A minibinder against ribosome-binding factor A

A phenylalanine in a loop of the target, bacterial ribosome-binding factor A, was the landmark of this site, with binder side chains gathered all around it. Nothing here was assayed: every structure and every effect on binding was predicted by a model.

The target's sequence was: MARIRIGRLESELTKIITRTISAKLRDKNLAFITIRNLELSNDMSYAKIFYTFIGKMNKKNVQTALEKSSGVFKSEIAKAKFMRKIPNLIFQFDDISEKTRSLDDIFEKIHAEQDKNENT

The 73-residue minibinder began as: PISDKSLVIYYQILVYFYESEKSPEEKRKILRRPEVRRFVQLALRRWRADPDVNPYRIEKVQEFLDKVEAANQ

The predicted pose of the binder on its target:
């Protein structure tokens, strides 16, 4: 019961964080950031936000930009009015996007993903 | 269609392979692959159509497409 409610809040927070990075912040350090996962604490006092990027972007600059933007994130969460207590936001880099074996692997995945959606 | 999350990840991996290649000739081979051009054009078209996309992403993807176009002249 409580776990299902937490999962719904995590989904809503993820949507807001993702959109805020893309649409509101306009920071060049955040142009290619992907939010991988968000874990809301059981007492809702904090949300751990796992993000990733690949390549030569400066990890320190990305982390600093996210942390300096905490007020913007919290404001957007508050505007959505789906939770009363706004959690503290903890951003953590999660390097799980390892390079694949080859470019052919990537294009196979792209092709497979495009074909999956053709019949709907 | 391919999700935006996947599109960003696949684009970044493509650029990573390109940047990691030290041979100028091998870099050019990557840029000349037809699937590379199609994918970068698709990504750019999709992101330009979305007003919520960070303009710095648009700028960087356009720069890469310019390299692709130059290699295919």
């Amino acid at each position: 019961m409580a776990r299902i409610r937490i999962g719904r809040l995590e989904s809503e927070l993820t949507k807001i964080i993702t959109r805020t990075i893309s649409a509101k912040l306009r920071d060049k350090n955040l142009a290619f950031i992907t939010i991988r996962n968000l874990e809301l604490s059981n007492d809702m006092s904090y949300a751990k936000i796992f993000y990733t990027f690949i390549g030569k972007m400066n990890k320190k600059n990305v982390q600093t930009a996210l942390e300096k933007s905490s007020g913007v994130f919290k404001s957007e969460i508050a505007k959505a009015k789906f939770m009363r207590k706004i959690p503290n936001l903890i951003f953590q880099f999660d390097d799980i996007s390892e390079k694949t074996r080859s470019l052919d692997d990537i294009f196979e995945k792209i092709h497979a993903e495009q074909d999956k959606n053709e019949n709907t | 269609p391919i999700s935006d999350k996947s599109l960003v990840i696949y684009y970044q991996i493509l650029v990573y392979f390109y940047e990691s290649e030290k041979s100028p000739e091998e870099k050019r081979k990557i840029l000349r692959r037809p699937e590379v051009r199609r994918f970068v054009q698709l990504a750019l078209r999709r992101w330009r159509a979305d007003p919520d996309v960070n303009p710095y992403r648009i700028e960087k993807v356009q720069e890469f497409l310019d390299k692709v176009e130059a290699a295919n002249q």

That phenylalanine, F32, met the binder's first and fourth helices. Elsewhere, a target helix offered the hydrophobic L103, I106, F107 and I110, bordered by the acidic D104 and E113. Each mutant carried one swap in the binder and was compared with the baseline, the best design up to that point.

The first swap was F17→H, in the binder's first helix, where the phenylalanine lay against target residues T100 through L103. Relative to the baseline, it seemed to leave predicted complex formation about the same, and it was not kept. Histidine still touched target L103 and hydrogen-bonded to the backbone of R101, so a more polar ring could apparently stand in.

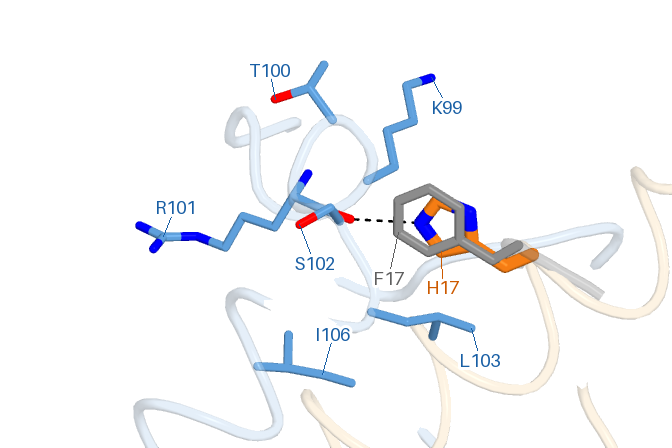
F17→H near target T100 to L103, with the old side chain gray, the new one orange and target residues blue. Dashes in these pictures mark polar contacts in a single prediction; some don't hold up in repeat predictions, and the text doesn't count them.

I2→Y changed the binder's opening loop, where isoleucine rested on target I110 and E113. With this swap, the predicted affinity fell. Tyrosine kept both partners and added hydrogen bonds to target Q114 and the I110 backbone, but binder S3 lost its backbone bond to E113. The larger ring may have displaced the loop.

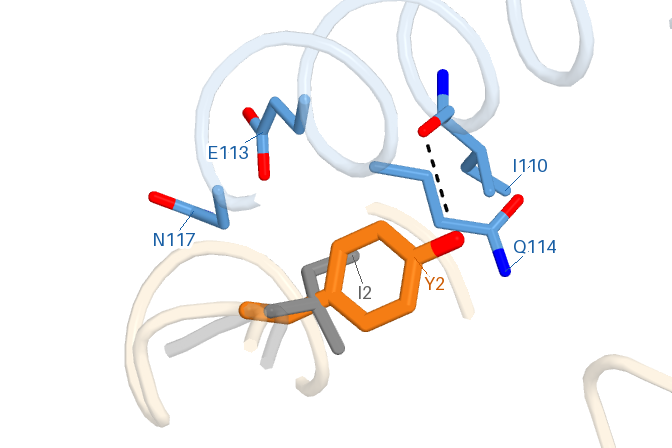
I2→Y beside target I110, E113, Q114 and N117.

Y10→A replaced a first-helix tyrosine that leaned on target K109 and I110 and hydrogen-bonded to E113. In the model, it rendered the binder less potent at binding. Alanine reached only I110, which suggested that the ring's surface, its hydroxyl or both had been useful.

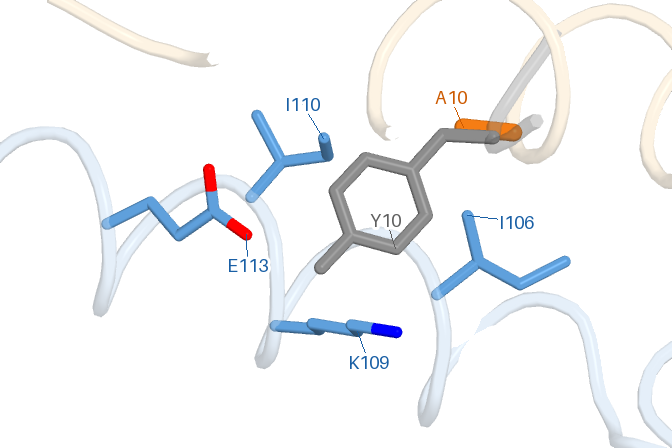
Y10→A with target I106, K109, I110 and E113.

I2→K put a positive charge in place of the isoleucine next to target I110 and E113. Under this mutant, the interaction was predicted to be disfavored. Lysine touched only E113 and formed no salt bridge, and binder S3 again lost its bond there. A nearby opposite charge was apparently not enough.

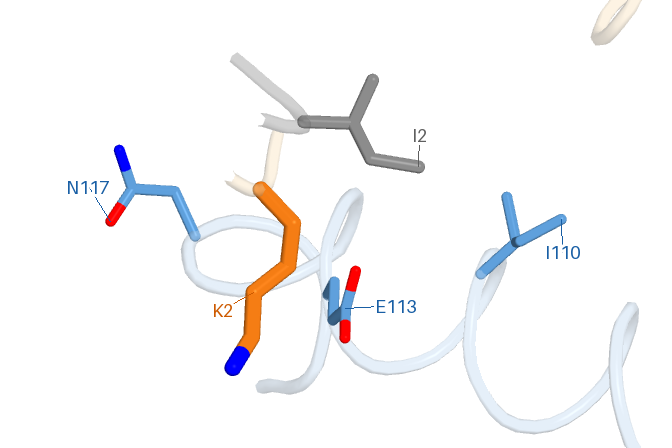
I2→K with target I110, E113 and N117.

L14→V shortened a first-helix leucine that only grazed target L103 and I106. This binder was a stronger predicted hit and became the baseline. Valine settled against target L103 and F107, while binder I9 gained contact with target I96 and binder R33 with L103. The compact side chain probably let the hydrophobic surfaces fit together better.

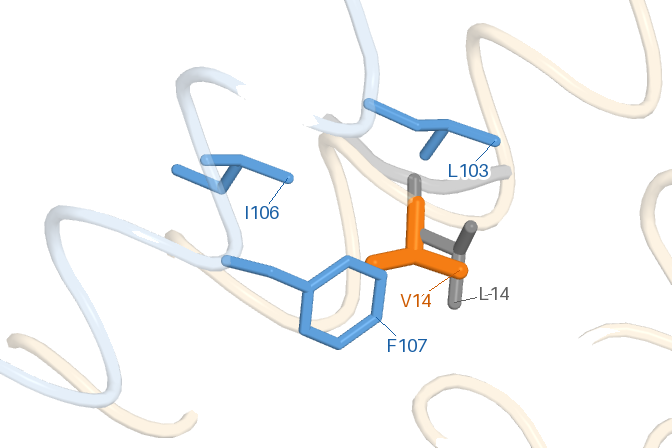
L14→V among target L103, I106 and F107.

With V14 in place, I2→N replaced an isoleucine that now lay against target E113 and Q114. The swap was a predicted loss for binding. Asparagine found no lasting partner, and the backbone bonds from binder P1 and S3 to target N117 and E113 disappeared. As with tyrosine and lysine, removing isoleucine seemed to unsettle the loop.

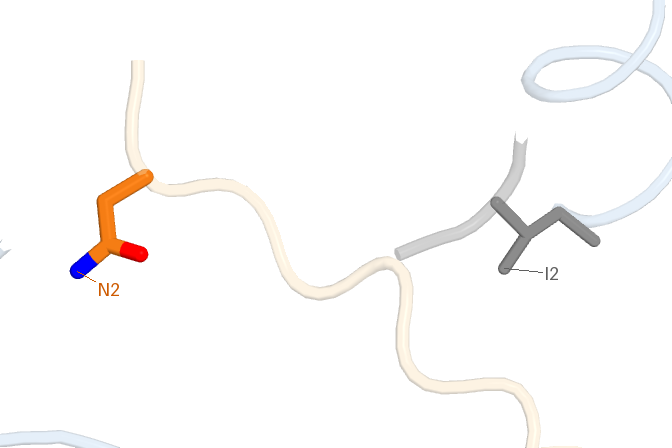
I2→N, with the old binder laid onto the new pose and no target residue near enough to draw.

Y11→M changed a first-helix tyrosine that pressed against target F32. Relative to the baseline, it seemed to strongly disfavor the modelled complex. Methionine hardly reached F32, and contacts elsewhere went too, including binder K5's bond to the target I35 backbone. A flexible chain was probably a poor substitute for one ring meeting another.

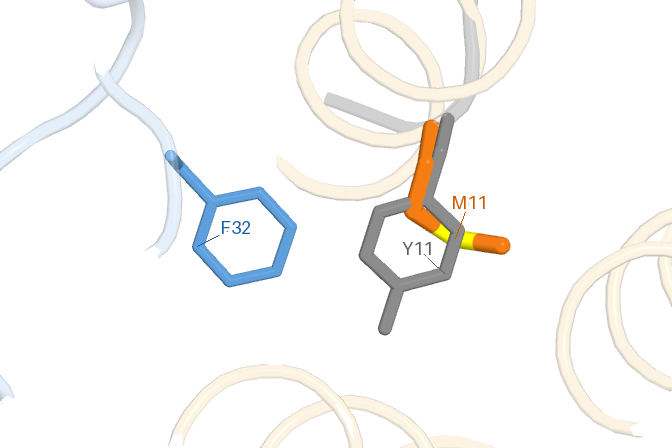
Y11→M beside target F32.

Q12→G removed the neighboring side chain, which touched target F32 and I54 and hydrogen-bonded to the I54 backbone. The predicted affinity stayed about where it was, and the baseline kept its glutamine. Glycine only brushed I54. The contacts did not explain why giving up so much cost so little.

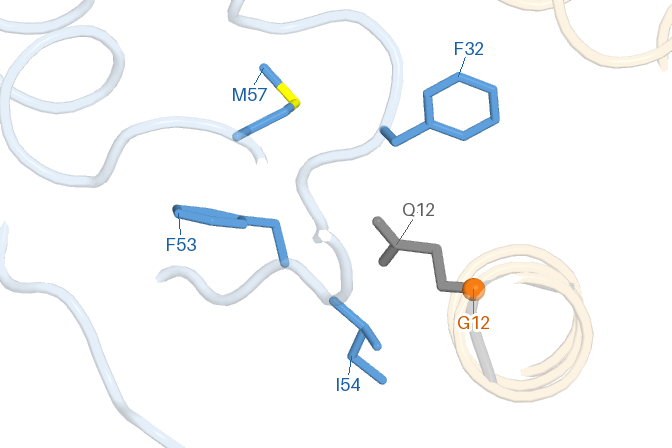
Q12→G with target F32, F53, I54 and M57.

In the binder's fourth helix, R57→L replaced an arginine that lay on target F32 and hydrogen-bonded to the A31 backbone. It rendered the binder neither more nor less potent in the prediction, and was not adopted. Leucine nestled against both residues, so hydrophobic contact may have made up for the missing bond.

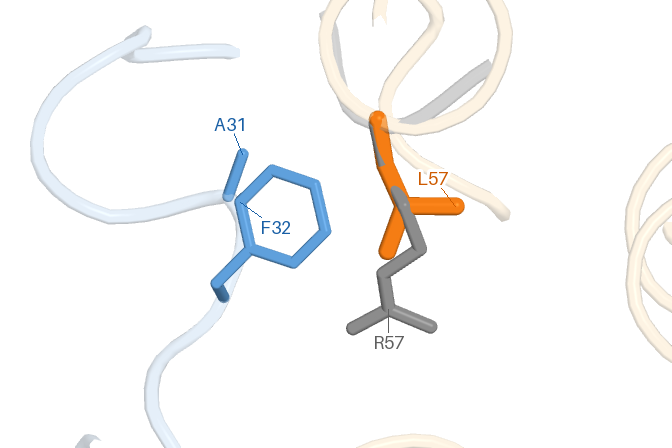
R57→L beside target A31 and F32.

F17→D put an acid where the binder's ring had covered target T100 through L103. The interaction was predicted to be heavily disfavored. Aspartate held no steady contact with the target. Unlike histidine, it offered no ring, and its charge was probably costly to bury beside L103.

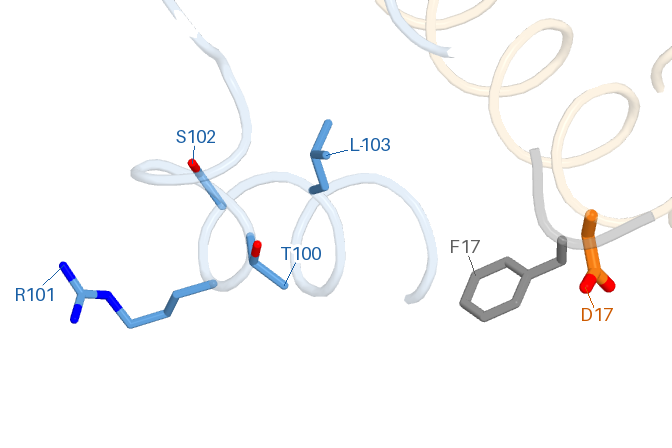
F17→D with target T100, R101, S102 and L103.

E35→D shortened a glutamate in the binder's third helix that touched target F107 and sat near target D104. The result was a stronger predicted hit, and D35 joined V14 in the baseline. Aspartate kept the F107 contact without the close approach to D104, which likely eased repulsion between the two acids. A salt bridge from binder E19 to target K56 was lost along the way.

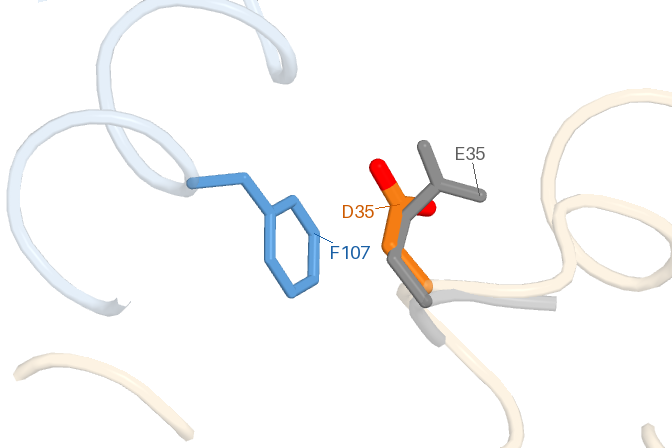
E35→D beside target F107.

Y56→D replaced a fourth-helix tyrosine that rested on target K28 and A31. It was a large predicted loss for binding. Aspartate touched K28 and bonded to its backbone but let go of A31, while binder D52 lost its backbone bond to target A23. The new hydrogen bond apparently could not replace the ring's coverage of the loop.

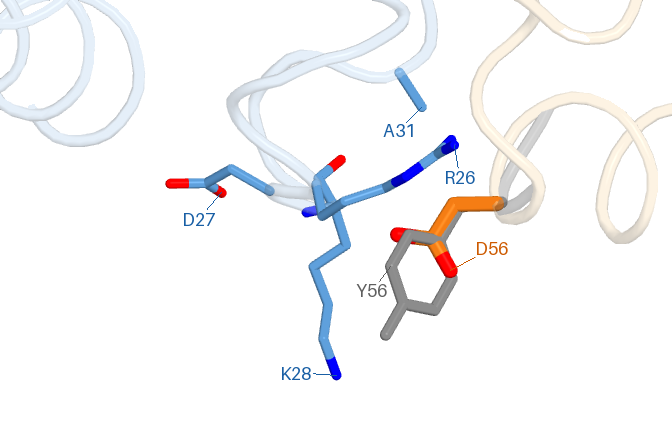
Y56→D along target R26, D27, K28 and A31.

Y56→F removed only the hydroxyl from that same tyrosine over target K28 and A31. Predicted complex formation seemed essentially unaffected, and the baseline stood. Phenylalanine lay along target R26, D27 and K28, suggesting that the ring mattered more than the hydroxyl here.

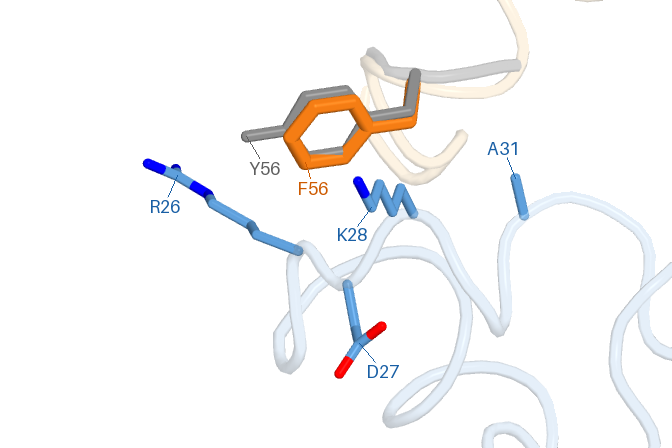
Y56→F along target R26, D27, K28 and A31.

Y10→S put a small hydroxyl-bearing residue where tyrosine now touched target I106, K109 and I110 and bonded to E113. With this swap, the computed affinity fell. Serine stayed in touch with both isoleucines but lost K109 and the E113 bond, presumably because it was too short to reach them.

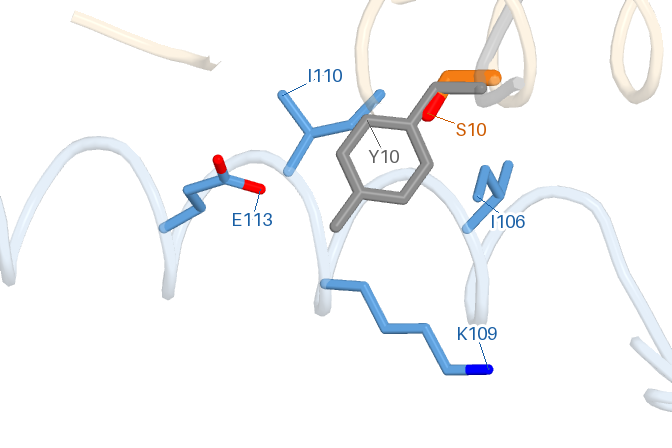
Y10→S with target I106, K109, I110 and E113.

V14→H exchanged the binder's valine, seated against target L103 and F107, for histidine. It rendered the binder far less potent in the prediction. The model found no reliable placement, so there were no new contacts to read. A bulky, polar ring plausibly did not suit a hydrophobic spot where valine had outdone leucine.

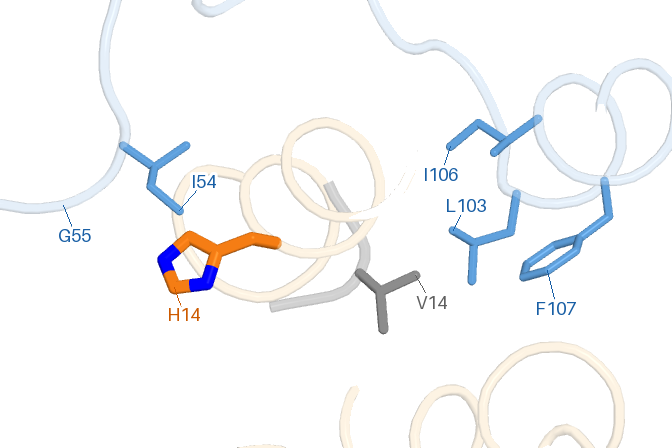
V14→H with target I54, G55, L103, I106 and F107.

R57→M returned to the binder arginine that touched target F32 and bonded to the A31 backbone. Under this mutant, the interaction was predicted to be strongly disfavored. Methionine kept only F32; binder V8 also lost F32, and binder Q12 moved its hydrogen bond from the backbone of target I54 to that of F32. Leucine had been tolerated without arginine's charge or bond, so the likelier cause was this rearrangement, or losing A31 altogether.

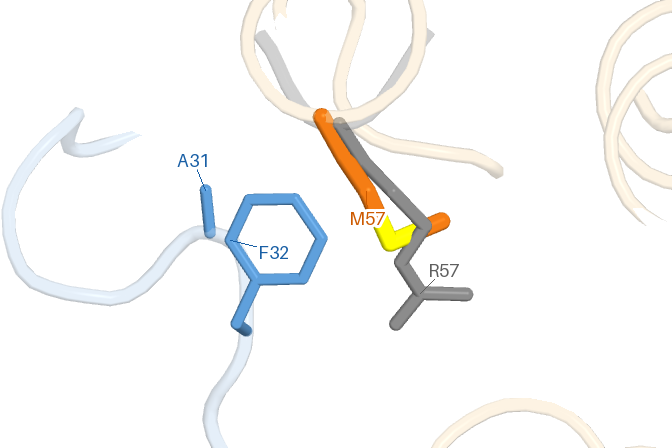
R57→M beside target A31 and F32.

Y56→A cut the binder's tyrosine over target K28 and A31 back to a methyl group. This binder was a much weaker predicted hit than the baseline. Alanine touched only K28. Together with aspartate and phenylalanine, it pointed to a need for a broad ring against this loop.

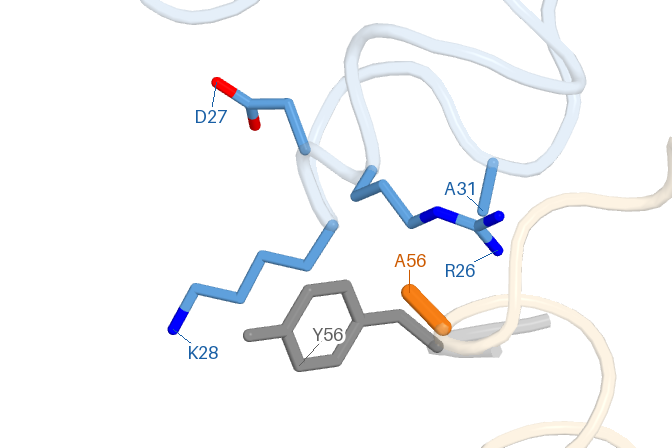
Y56→A along target R26, D27, K28 and A31.

Q12→L made a hydrophobic residue of the glutamine that touched target F32, F53 and I54 and bonded to the I54 backbone. It was a large predicted loss for binding, and no dependable pose emerged. Since glycine had been tolerated, the missing bond alone was an unlikely cause; perhaps branched leucine did not fit the space.

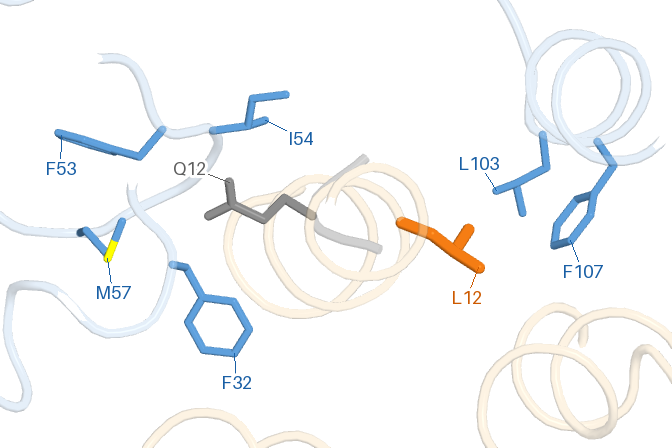
Q12→L laid onto the earlier design's pose, with target residues including F32, F53 and I54.

Y10→L placed leucine where the binder's tyrosine met target I106, K109 and I110 and bonded to E113. Relative to the baseline, it seemed to strongly disfavor the modelled complex. Leucine kept both isoleucines but lost K109 and E113, and binder S3 and S6 lost their bonds to E113 as well. That wider disruption may be why it fared worse than alanine or serine.

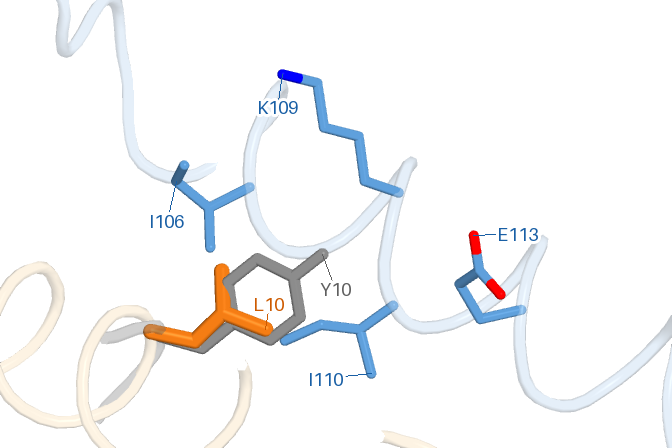
Y10→L with target I106, K109, I110 and E113.

The best design overall carried L14→V/E35→D. It was predicted to bind better than the starting design, with moderate confidence in its modelled interface.

Its sequence was: PISDKSLVIYYQIVVYFYESEKSPEEKRKILRRPDVRRFVQLALRRWRADPDVNPYRIEKVQEFLDKVEAANQ

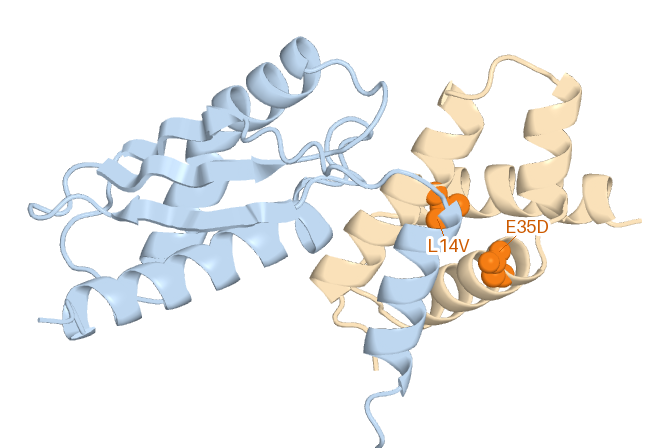
The whole final complex, target pale blue and binder pale orange, with the L14→V/E35→D side chains as orange spheres.

So what did this target want? Along its hydrophobic helix, the predictions favored a compact valine at binder position 14, against L103 and F107, and the shorter acid at position 35, which kept its distance from target D104. They favored tyrosine at binder position 10, long enough to cover target I110 and bond to E113, and isoleucine at position 2 in the adjoining loop. They also favored rings at binder positions 11, 17 and 56: tyrosine against target F32, phenylalanine or histidine against L103, and tyrosine or phenylalanine against the K28 loop.

Binder position 57 did best with a side chain that reached both target A31 and F32, as arginine and leucine did and methionine did not, while position 12 accepted glutamine or glycine but not leucine. On these predictions, the things to avoid were trading an interface ring for a small, acidic or aliphatic residue, putting polar bulk at position 14, and bringing a negative charge close to target D104.